# A nanobody against a Sigma-70-like protein from Dyadobacter

The starting design was a 122-residue nanobody set against a largely helical surface of a Sigma-70-like protein from Dyadobacter. All structures and outcomes described here were computed rather than measured.

Target sequence: MTFPNQQILDRVTEGDEVAFTQLRSYFHVAAFKFCAVLLKDETEAENVINSVFNKIWNERLDLQTEGNFQSYLFSSLKDQIFGEMRKYSDPAARKQYLDRIQSFRAS

Starting nanobody: DVQLVESGGGLVQPGGSLRLSCAASGFLSGILFMGWFRQAPGKEREFIGAIFLGDGDTFYAVSVKGRFTISRDNSKNTLYLQMNSLRPEDTAVYYCAALYLSSSDGNLQIYWGQGTLVTVSS

The two are predicted to dock like this:
Amino acid sequence: MTFPNQQILDRVTEGDEVAFTQLRSYFHVAAFKFCAVLLKDETEAENVINSVFNKIWNERLDLQTEGNFQSYLFSSLKDQIFGEMRKYSDPAARKQYLDRIQSFRAS
Amino acid sequence: DVQLVESGGGLVQPGGSLRLSCAASGFLSGILFMGWFRQAPGKEREFIGAIFLGDGDTFYAVSVKGRFTISRDNSKNTLYLQMNSLRPEDTAVYYCAALYLSSSDGNLQIYWGQGTLVTVSS
């Protein structure tokens, strides 16, 4: 009844790209809202979402041991976002971050 | 279904301190995140800091790190913002926000309080 159900998560764990696309599409609007409230730059918000979903796919075997996928997803977004914000508080880390961001955005 | 009420705003001198409160009520179990935002006249709303309720992590905008502290009283469902070393540029309406994930339809909803005015002036 509640999406995602265990059958969708099992399909993703088994490498089913259609199931993964359904999972990503279901959460994309909510994930973007969450990231955009915290990150004023919409490009950064999309980059965070892409990075987190790539991580979820690459580590899809771990979905069997995660409790609630929604909590896992939003905790992962939070960890990525707050990691970026912490870099701004240290001048050396901020410069290194900005250098990487400019290179990423140029591609 | 979530209600947020801020209090504690007022006039304070530069270098002073002020503590804001945000009382939360209603159905609170779906809240992922509670935080503080501010909006100065003619400016966009600015993120200040937040607590993620799943693990209790707190995070702050660079502009306030080291001066502002977020804490929570679970027994009262109240979020606090302790503001120290206040500057005139901290003058703004401060808003409490809660990000709520509905279990019934999976939608993310943002609840805002009405805001409380903080004026930093000599």

Residues are numbered sequentially along each chain, not by an antibody scheme, and all mutations were in the binder.

The binder's three CDR loops covered the target's Phe34 and Phe74, using Leu32 and Phe33 from CDR1, Phe52 from CDR2, and Leu99, Leu101 and Leu108 from CDR3. Framework residues Phe37 and Phe47 extended the contact to target Val37, Leu38 and Phe82. In CDR2, Phe59 lay against target Lys78 and Phe82, while Asp57 formed a salt bridge with Lys78, close to the like charge of target Asp79.

## 1. Leu101 to His

Carrying Leu101 to His, the binder was predicted to bind worse than the incumbent, the best design so far. The leucine had rested on target Gln70 and Phe74, whereas the mutant could not be placed reliably. A polar imidazole probably suited this partly aromatic surface poorly.

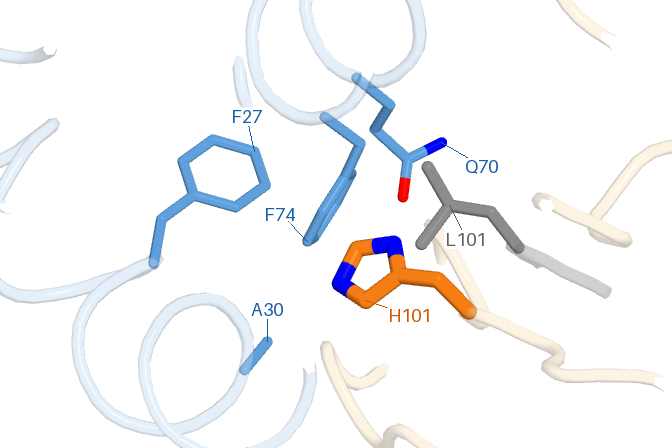
Leu101 to His, with the old side chain gray, the new one orange, and target Phe27, Ala30, Gln70 and Phe74 blue. Only one of the repeated predictions is pictured each time, with dashes for its possible hydrogen bonds; the discussion ignores those that don't recur across predictions.

## 2. Asp57 to Gln, Leu101 to Gln and Ile110 to Leu

The computed verdict on Asp57 to Gln, Leu101 to Gln and Ile110 to Leu was reduced binding. No dependable pose emerged. The mutations removed the charge facing target Lys78, made the side chain on target Phe74 polar, and reshaped a CDR3 residue that grazed target Val37. Their effects could not be separated.

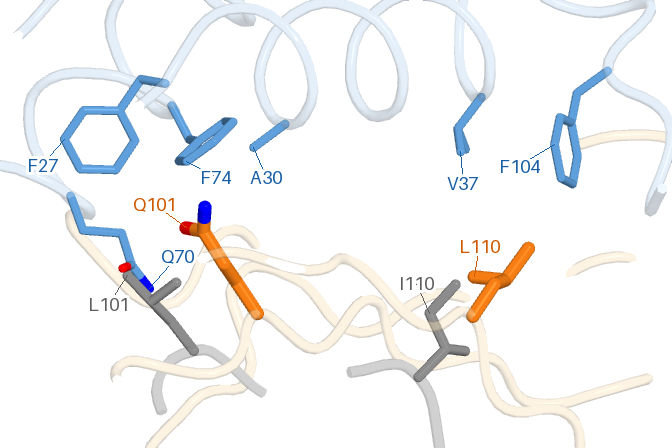
Leu101 to Gln and Ile110 to Leu, with target Phe27, Ala30, Val37, Gln70 and Phe74.

## 3. Asp57 to Trp

Relative to the incumbent, Asp57 to Trp seemed in the model to disfavor complex formation. The binder's placement became uncertain. Any relief from repulsion by target Asp79 was apparently outweighed by the loss of the salt bridge to target Lys78, the bulk of the indole, or both.

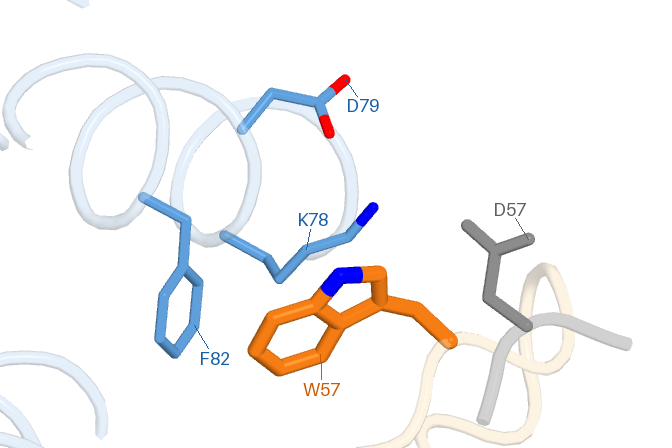
Asp57 to Trp, with target Lys78, Asp79 and Phe82.

## 4. Phe33 to Tyr

With Phe33 to Tyr in place, the target was expected to be held more weakly. The original ring had contacted target Phe34, and the mutant found no convincing pose. The sole addition was a hydroxyl, which may have been costly to bury among nonpolar groups.

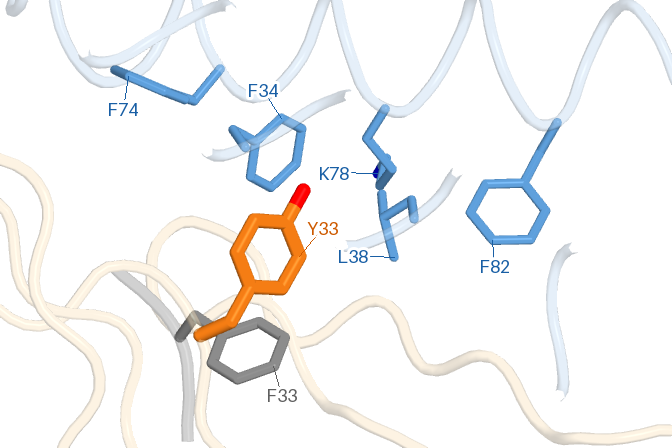
Phe33 to Tyr, with target Phe34, Leu38, Phe74, Lys78 and Phe82.

## 5. Ser103 to Asn

Carrying Ser103 to Asn, the binder was predicted to bind much like the incumbent, which was retained. This CDR3 serine only brushed target Thr2, and the asparagine brushed Thr2 and Gln70. Such glancing contacts presumably contributed little in either case.

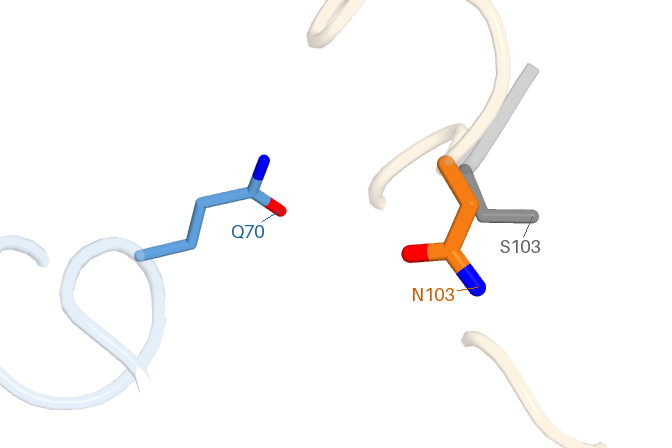
Ser103 to Asn, with target Gln70.

## 6. Leu101 to Phe

The computed verdict on Leu101 to Phe was improved binding, and the mutant became the incumbent. The ring kept the contacts with target Gln70 and Phe74 and also reached Phe27 and Ala30, suggesting that it filled a hydrophobic recess more completely than leucine. Elsewhere, binder Phe59 gained contact with target Met85, and binder Leu108 with target Phe74.

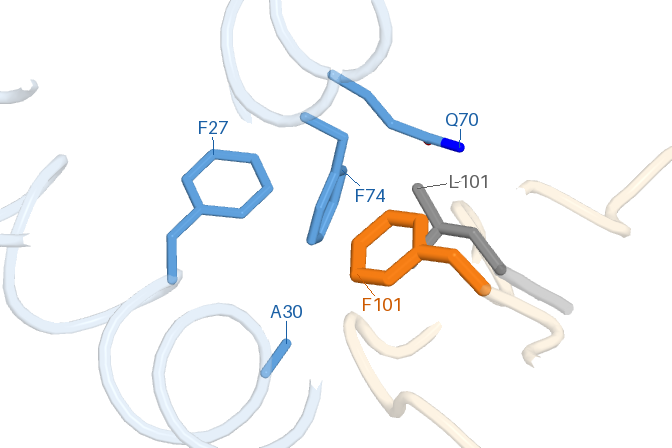
Leu101 to Phe, with target Phe27, Ala30, Gln70 and Phe74.

## 7. Leu108 to His

Relative to the incumbent, Leu108 to His was predicted to disfavor complex formation. The leucine had nestled among target Ala30, Lys33, Phe34 and Phe74, its backbone hydrogen-bonded to Lys33. The mutant had no well-defined pose, plausibly because histidine was too polar or the wrong shape for this patch.

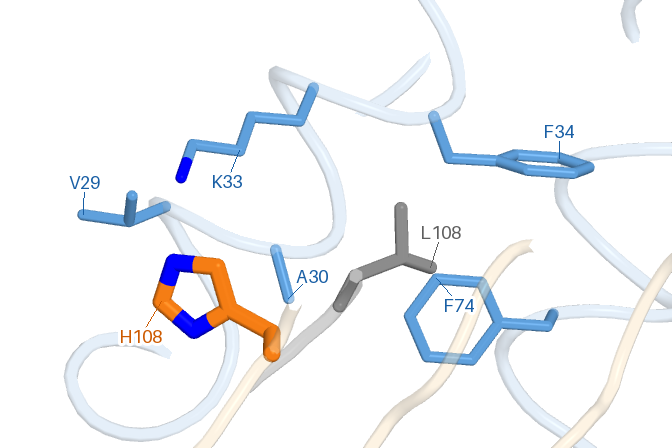
Leu108 to His, with target Val29, Ala30, Lys33, Phe34 and Phe74.

## 8. Asn107 to Asp and Leu108 to Val

With Asn107 to Asp and Leu108 to Val in place, the target was expected to be held about equally tightly, and the incumbent stood. In CDR3, Asn107 had lacked a steady partner, while aspartate formed a salt bridge with target Lys33. The shorter valine kept target Ala30, Lys33 and Phe74 but lost Phe34 and the backbone hydrogen bond. Gain and loss may have cancelled.

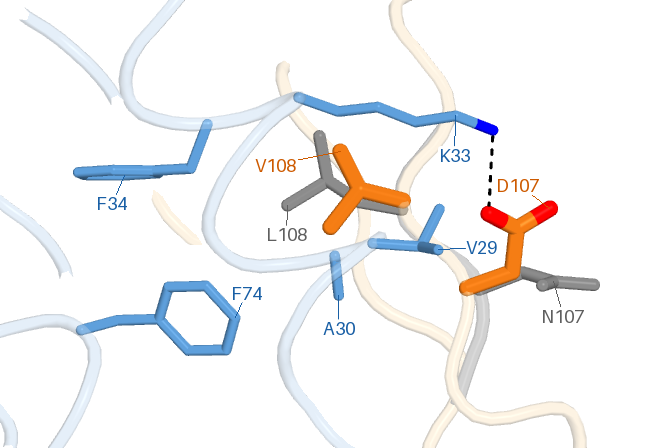
Asn107 to Asp and Leu108 to Val, with target Val29, Ala30, Lys33, Phe34 and Phe74.

## 9. Gly106 to Val

Carrying Gly106 to Val, the binder was predicted to bind worse than the incumbent. The backbone of this CDR3 glycine had hydrogen-bonded to target Tyr26, and the mutant could not be positioned with confidence. A branched side chain may have crowded the tyrosine or strained the loop.

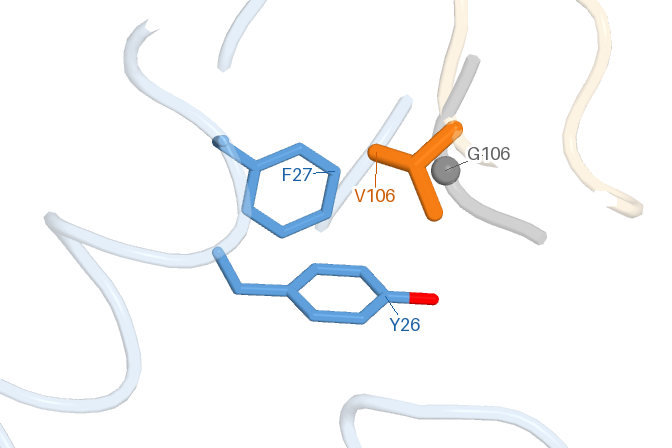
Gly106 to Val, with target Tyr26 and Phe27.

## 10. Thr58 to Ile and Asn107 to Asp

The computed verdict on Thr58 to Ile with Asn107 to Asp was improved binding, and both were carried forward. Asp107 again paired with target Lys33, this time with Leu108 intact. In CDR2, Thr58 had skimmed target Phe82 and Arg86, whereas isoleucine made no lasting contact. Binder Phe47 regained target Phe82, while binder Phe33 and Phe59 lost target Phe34 and Met85, respectively. The salt bridge was a plausible cause of the gain, but neither mutation was tested alone.

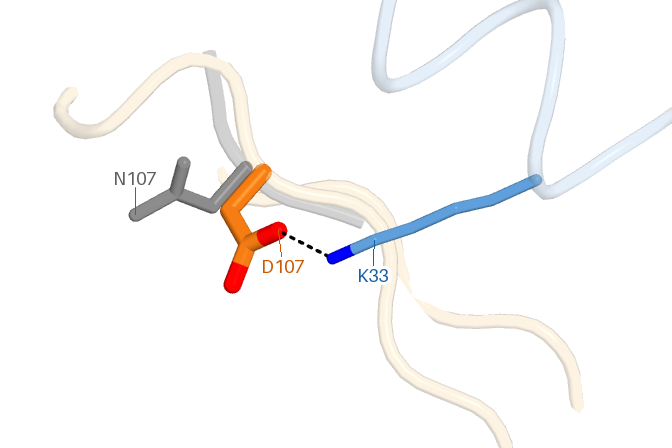
Asn107 to Asp, with target Lys33.

## 11. Ile110 to Leu

Relative to the incumbent, Ile110 to Leu seemed in the model to disfavor complex formation. The isoleucine by now sat against target Val37. Leucine lost that contact, and binder Phe47 parted from target Phe82. Since the two side chains are isomers, the position of the branch probably mattered.

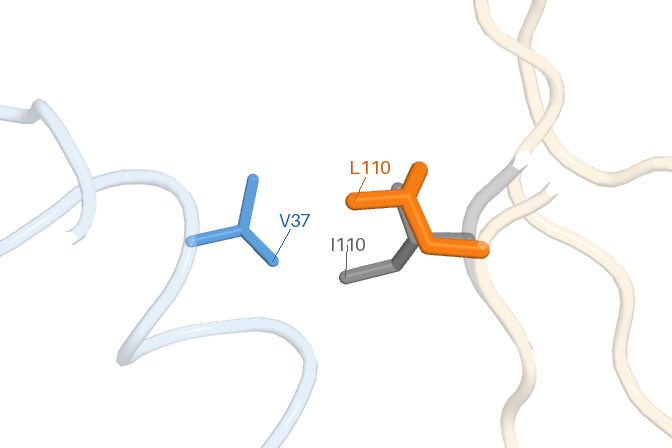
Ile110 to Leu, with target Val37.

## 12. Gly106 to Ala

With Gly106 to Ala in place, the target was expected to be held more tightly, and the mutation was kept. Packing against target Tyr26 replaced the backbone hydrogen bond to it. The pose shifted, separating binder Phe47 from target Phe82 and binder Leu108 from target Phe74. A methyl group apparently fitted where valine had been too bulky.

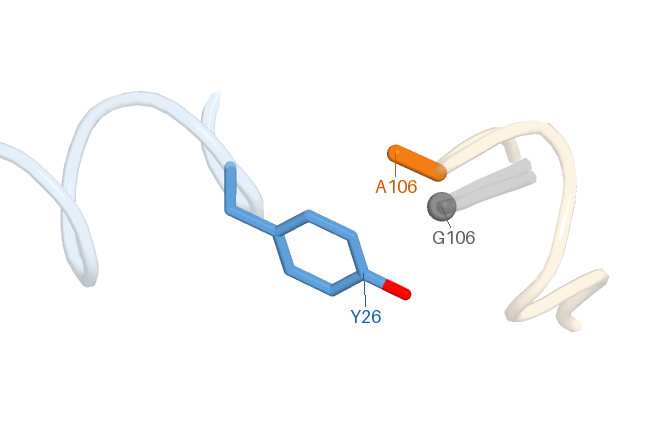
Gly106 to Ala, with target Tyr26.

## 13. Ser103 to Pro

Carrying Ser103 to Pro, the binder was predicted to bind better than the incumbent and replaced it. Both residues made a backbone hydrogen bond to target Tyr26, but the pose moved and binder Phe47 recovered target Phe82. Proline restricts the backbone and may have steadied CDR3 in its bound shape.

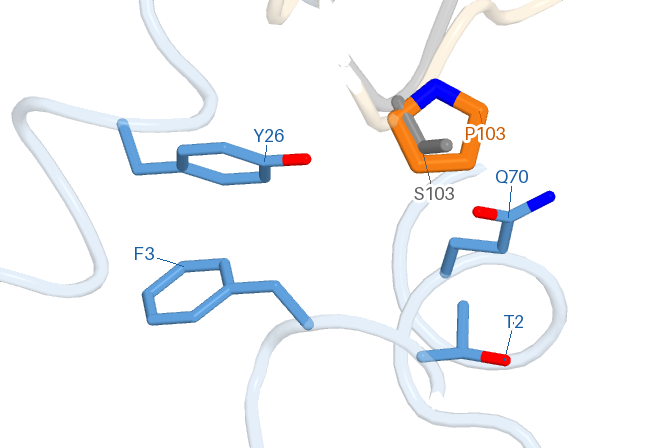
Ser103 to Pro, with target Thr2, Phe3, Tyr26 and Gln70.

## 14. Phe101 to Trp, Ser102 to Leu and Pro103 to Ile

The computed verdict on Phe101 to Trp, Ser102 to Leu and Pro103 to Ile was greatly reduced binding. In an altered pose, tryptophan retained target Gln70 and Phe74 but lost Tyr26, Phe27 and Ala30, although binder Leu108 regained Phe74. Ile103 merely grazed target Tyr26, without the hydrogen bond, and position 102 had no steady contact before or after. An oversized ring and a looser loop could both have contributed.

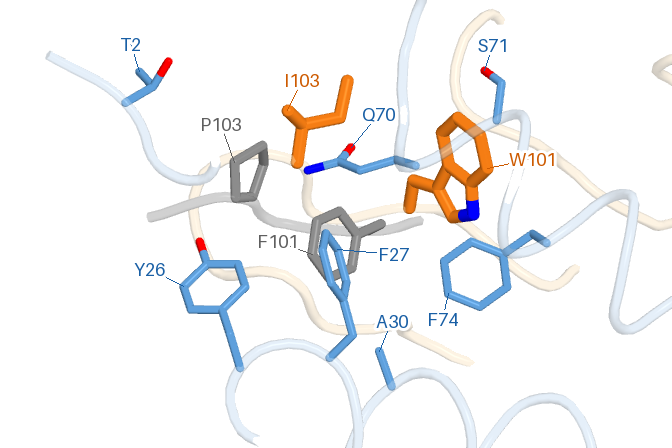
Phe101 to Trp and Pro103 to Ile, with target Tyr26, Phe27, Ala30, Gln70 and Phe74.

## 15. Asp57 to Leu and Phe101 to Tyr

Relative to the incumbent, Asp57 to Leu with Phe101 to Tyr was predicted to disfavor complex formation strongly. Leucine gave up the salt bridge to target Lys78 and found no other partner, while tyrosine kept the ring's contacts except for target Tyr26. As the pose shifted, binder Phe52 left target Phe74 and Ser75, and binder Leu99 reached target Val37. The lost charge recalled the third mutant, but the added hydroxyl might also have been responsible.

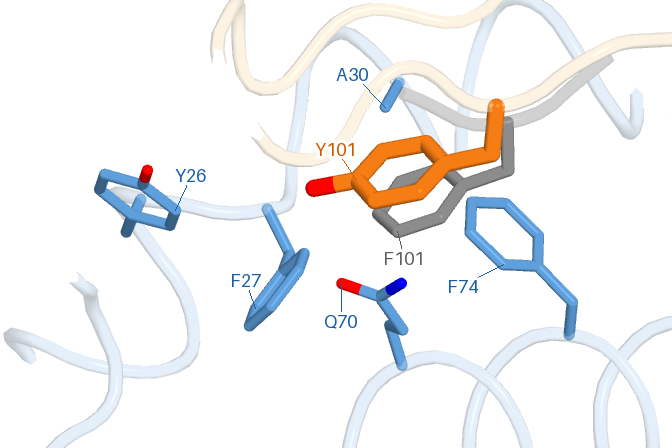
Phe101 to Tyr, with the old binder laid onto the new pose beside target Tyr26, Phe27, Ala30, Gln70 and Phe74.

## 16. Phe33 to Leu, Gly54 to His and Tyr100 to Arg

With Phe33 to Leu, Gly54 to His and Tyr100 to Arg in place, the target was expected to be held more tightly, and all three were kept. Leu33 preserved the nonpolar contact with target Phe34. In CDR2, His54 lightly touched target Ser71 and Ser75, where glycine had had no steady partner. Position 100 in CDR3 made no lasting contact in either form. Binder Phe52, Phe59 and Leu99 gained target Phe34, Arg86 and Val37, respectively, so the benefit may have been indirect, and no single mutation could be credited.

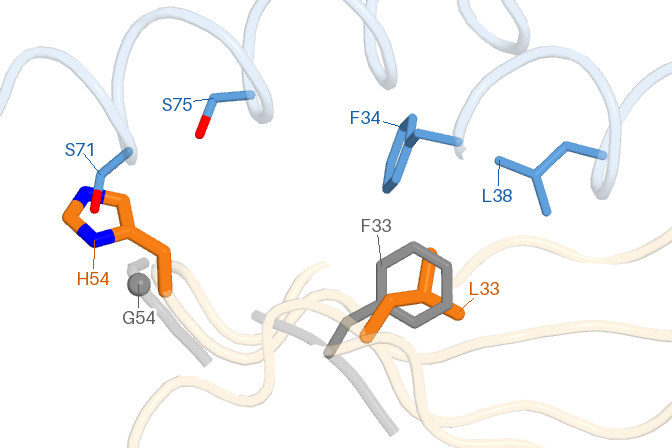
Phe33 to Leu and Gly54 to His, with target Phe34, Leu38, Ser71 and Ser75.

## The final design and the target's preferences

The sixteenth mutant was the best overall, with predicted binding far better than at the start. It had acquired Leu33, His54, Ile58, Arg100, Phe101, Pro103, Ala106 and Asp107.

Final nanobody: DVQLVESGGGLVQPGGSLRLSCAASGFLSGILLMGWFRQAPGKEREFIGAIFLHDGDIFYAVSVKGRFTISRDNSKNTLYLQMNSLRPEDTAVYYCAALRFSPSDADLQIYWGQGTLVTVSS

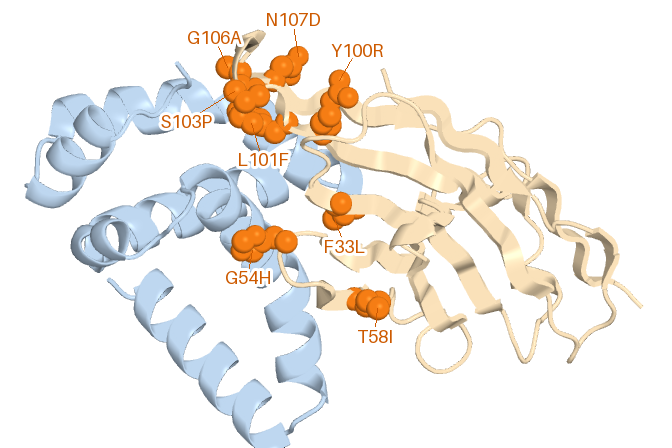
The whole final complex, with the target pale blue, the binder pale orange, and side chains that differ from the start as orange spheres.

The predictions favored a closely fitted nonpolar core. Binder Leu32, Leu33, Phe52, Leu99 and Leu108 surrounded target Phe34, while Phe101 spanned target Tyr26, Phe27, Ala30, Gln70 and Phe74. Binder Phe37, Ile110 and Trp112 covered target Val37, and binder Phe47 and Phe59 covered target Phe82.

Around that core, the favored design met the target's basic residues with acids: binder Asp55 and Asp57 for Lys78, Asp57 also for Arg86, and Asp107 for Lys33. Beside target Tyr26, the predictions preferred proline at binder position 103 and a small alanine at 106.

Single mutations argued against histidine at 101 or 108, tyrosine at 33, tryptophan at 57, valine at 106 and leucine at 110. Rings larger than phenylalanine at 101, and other replacements of Asp57, also fared poorly in the predictions, though these were tried only alongside other mutations.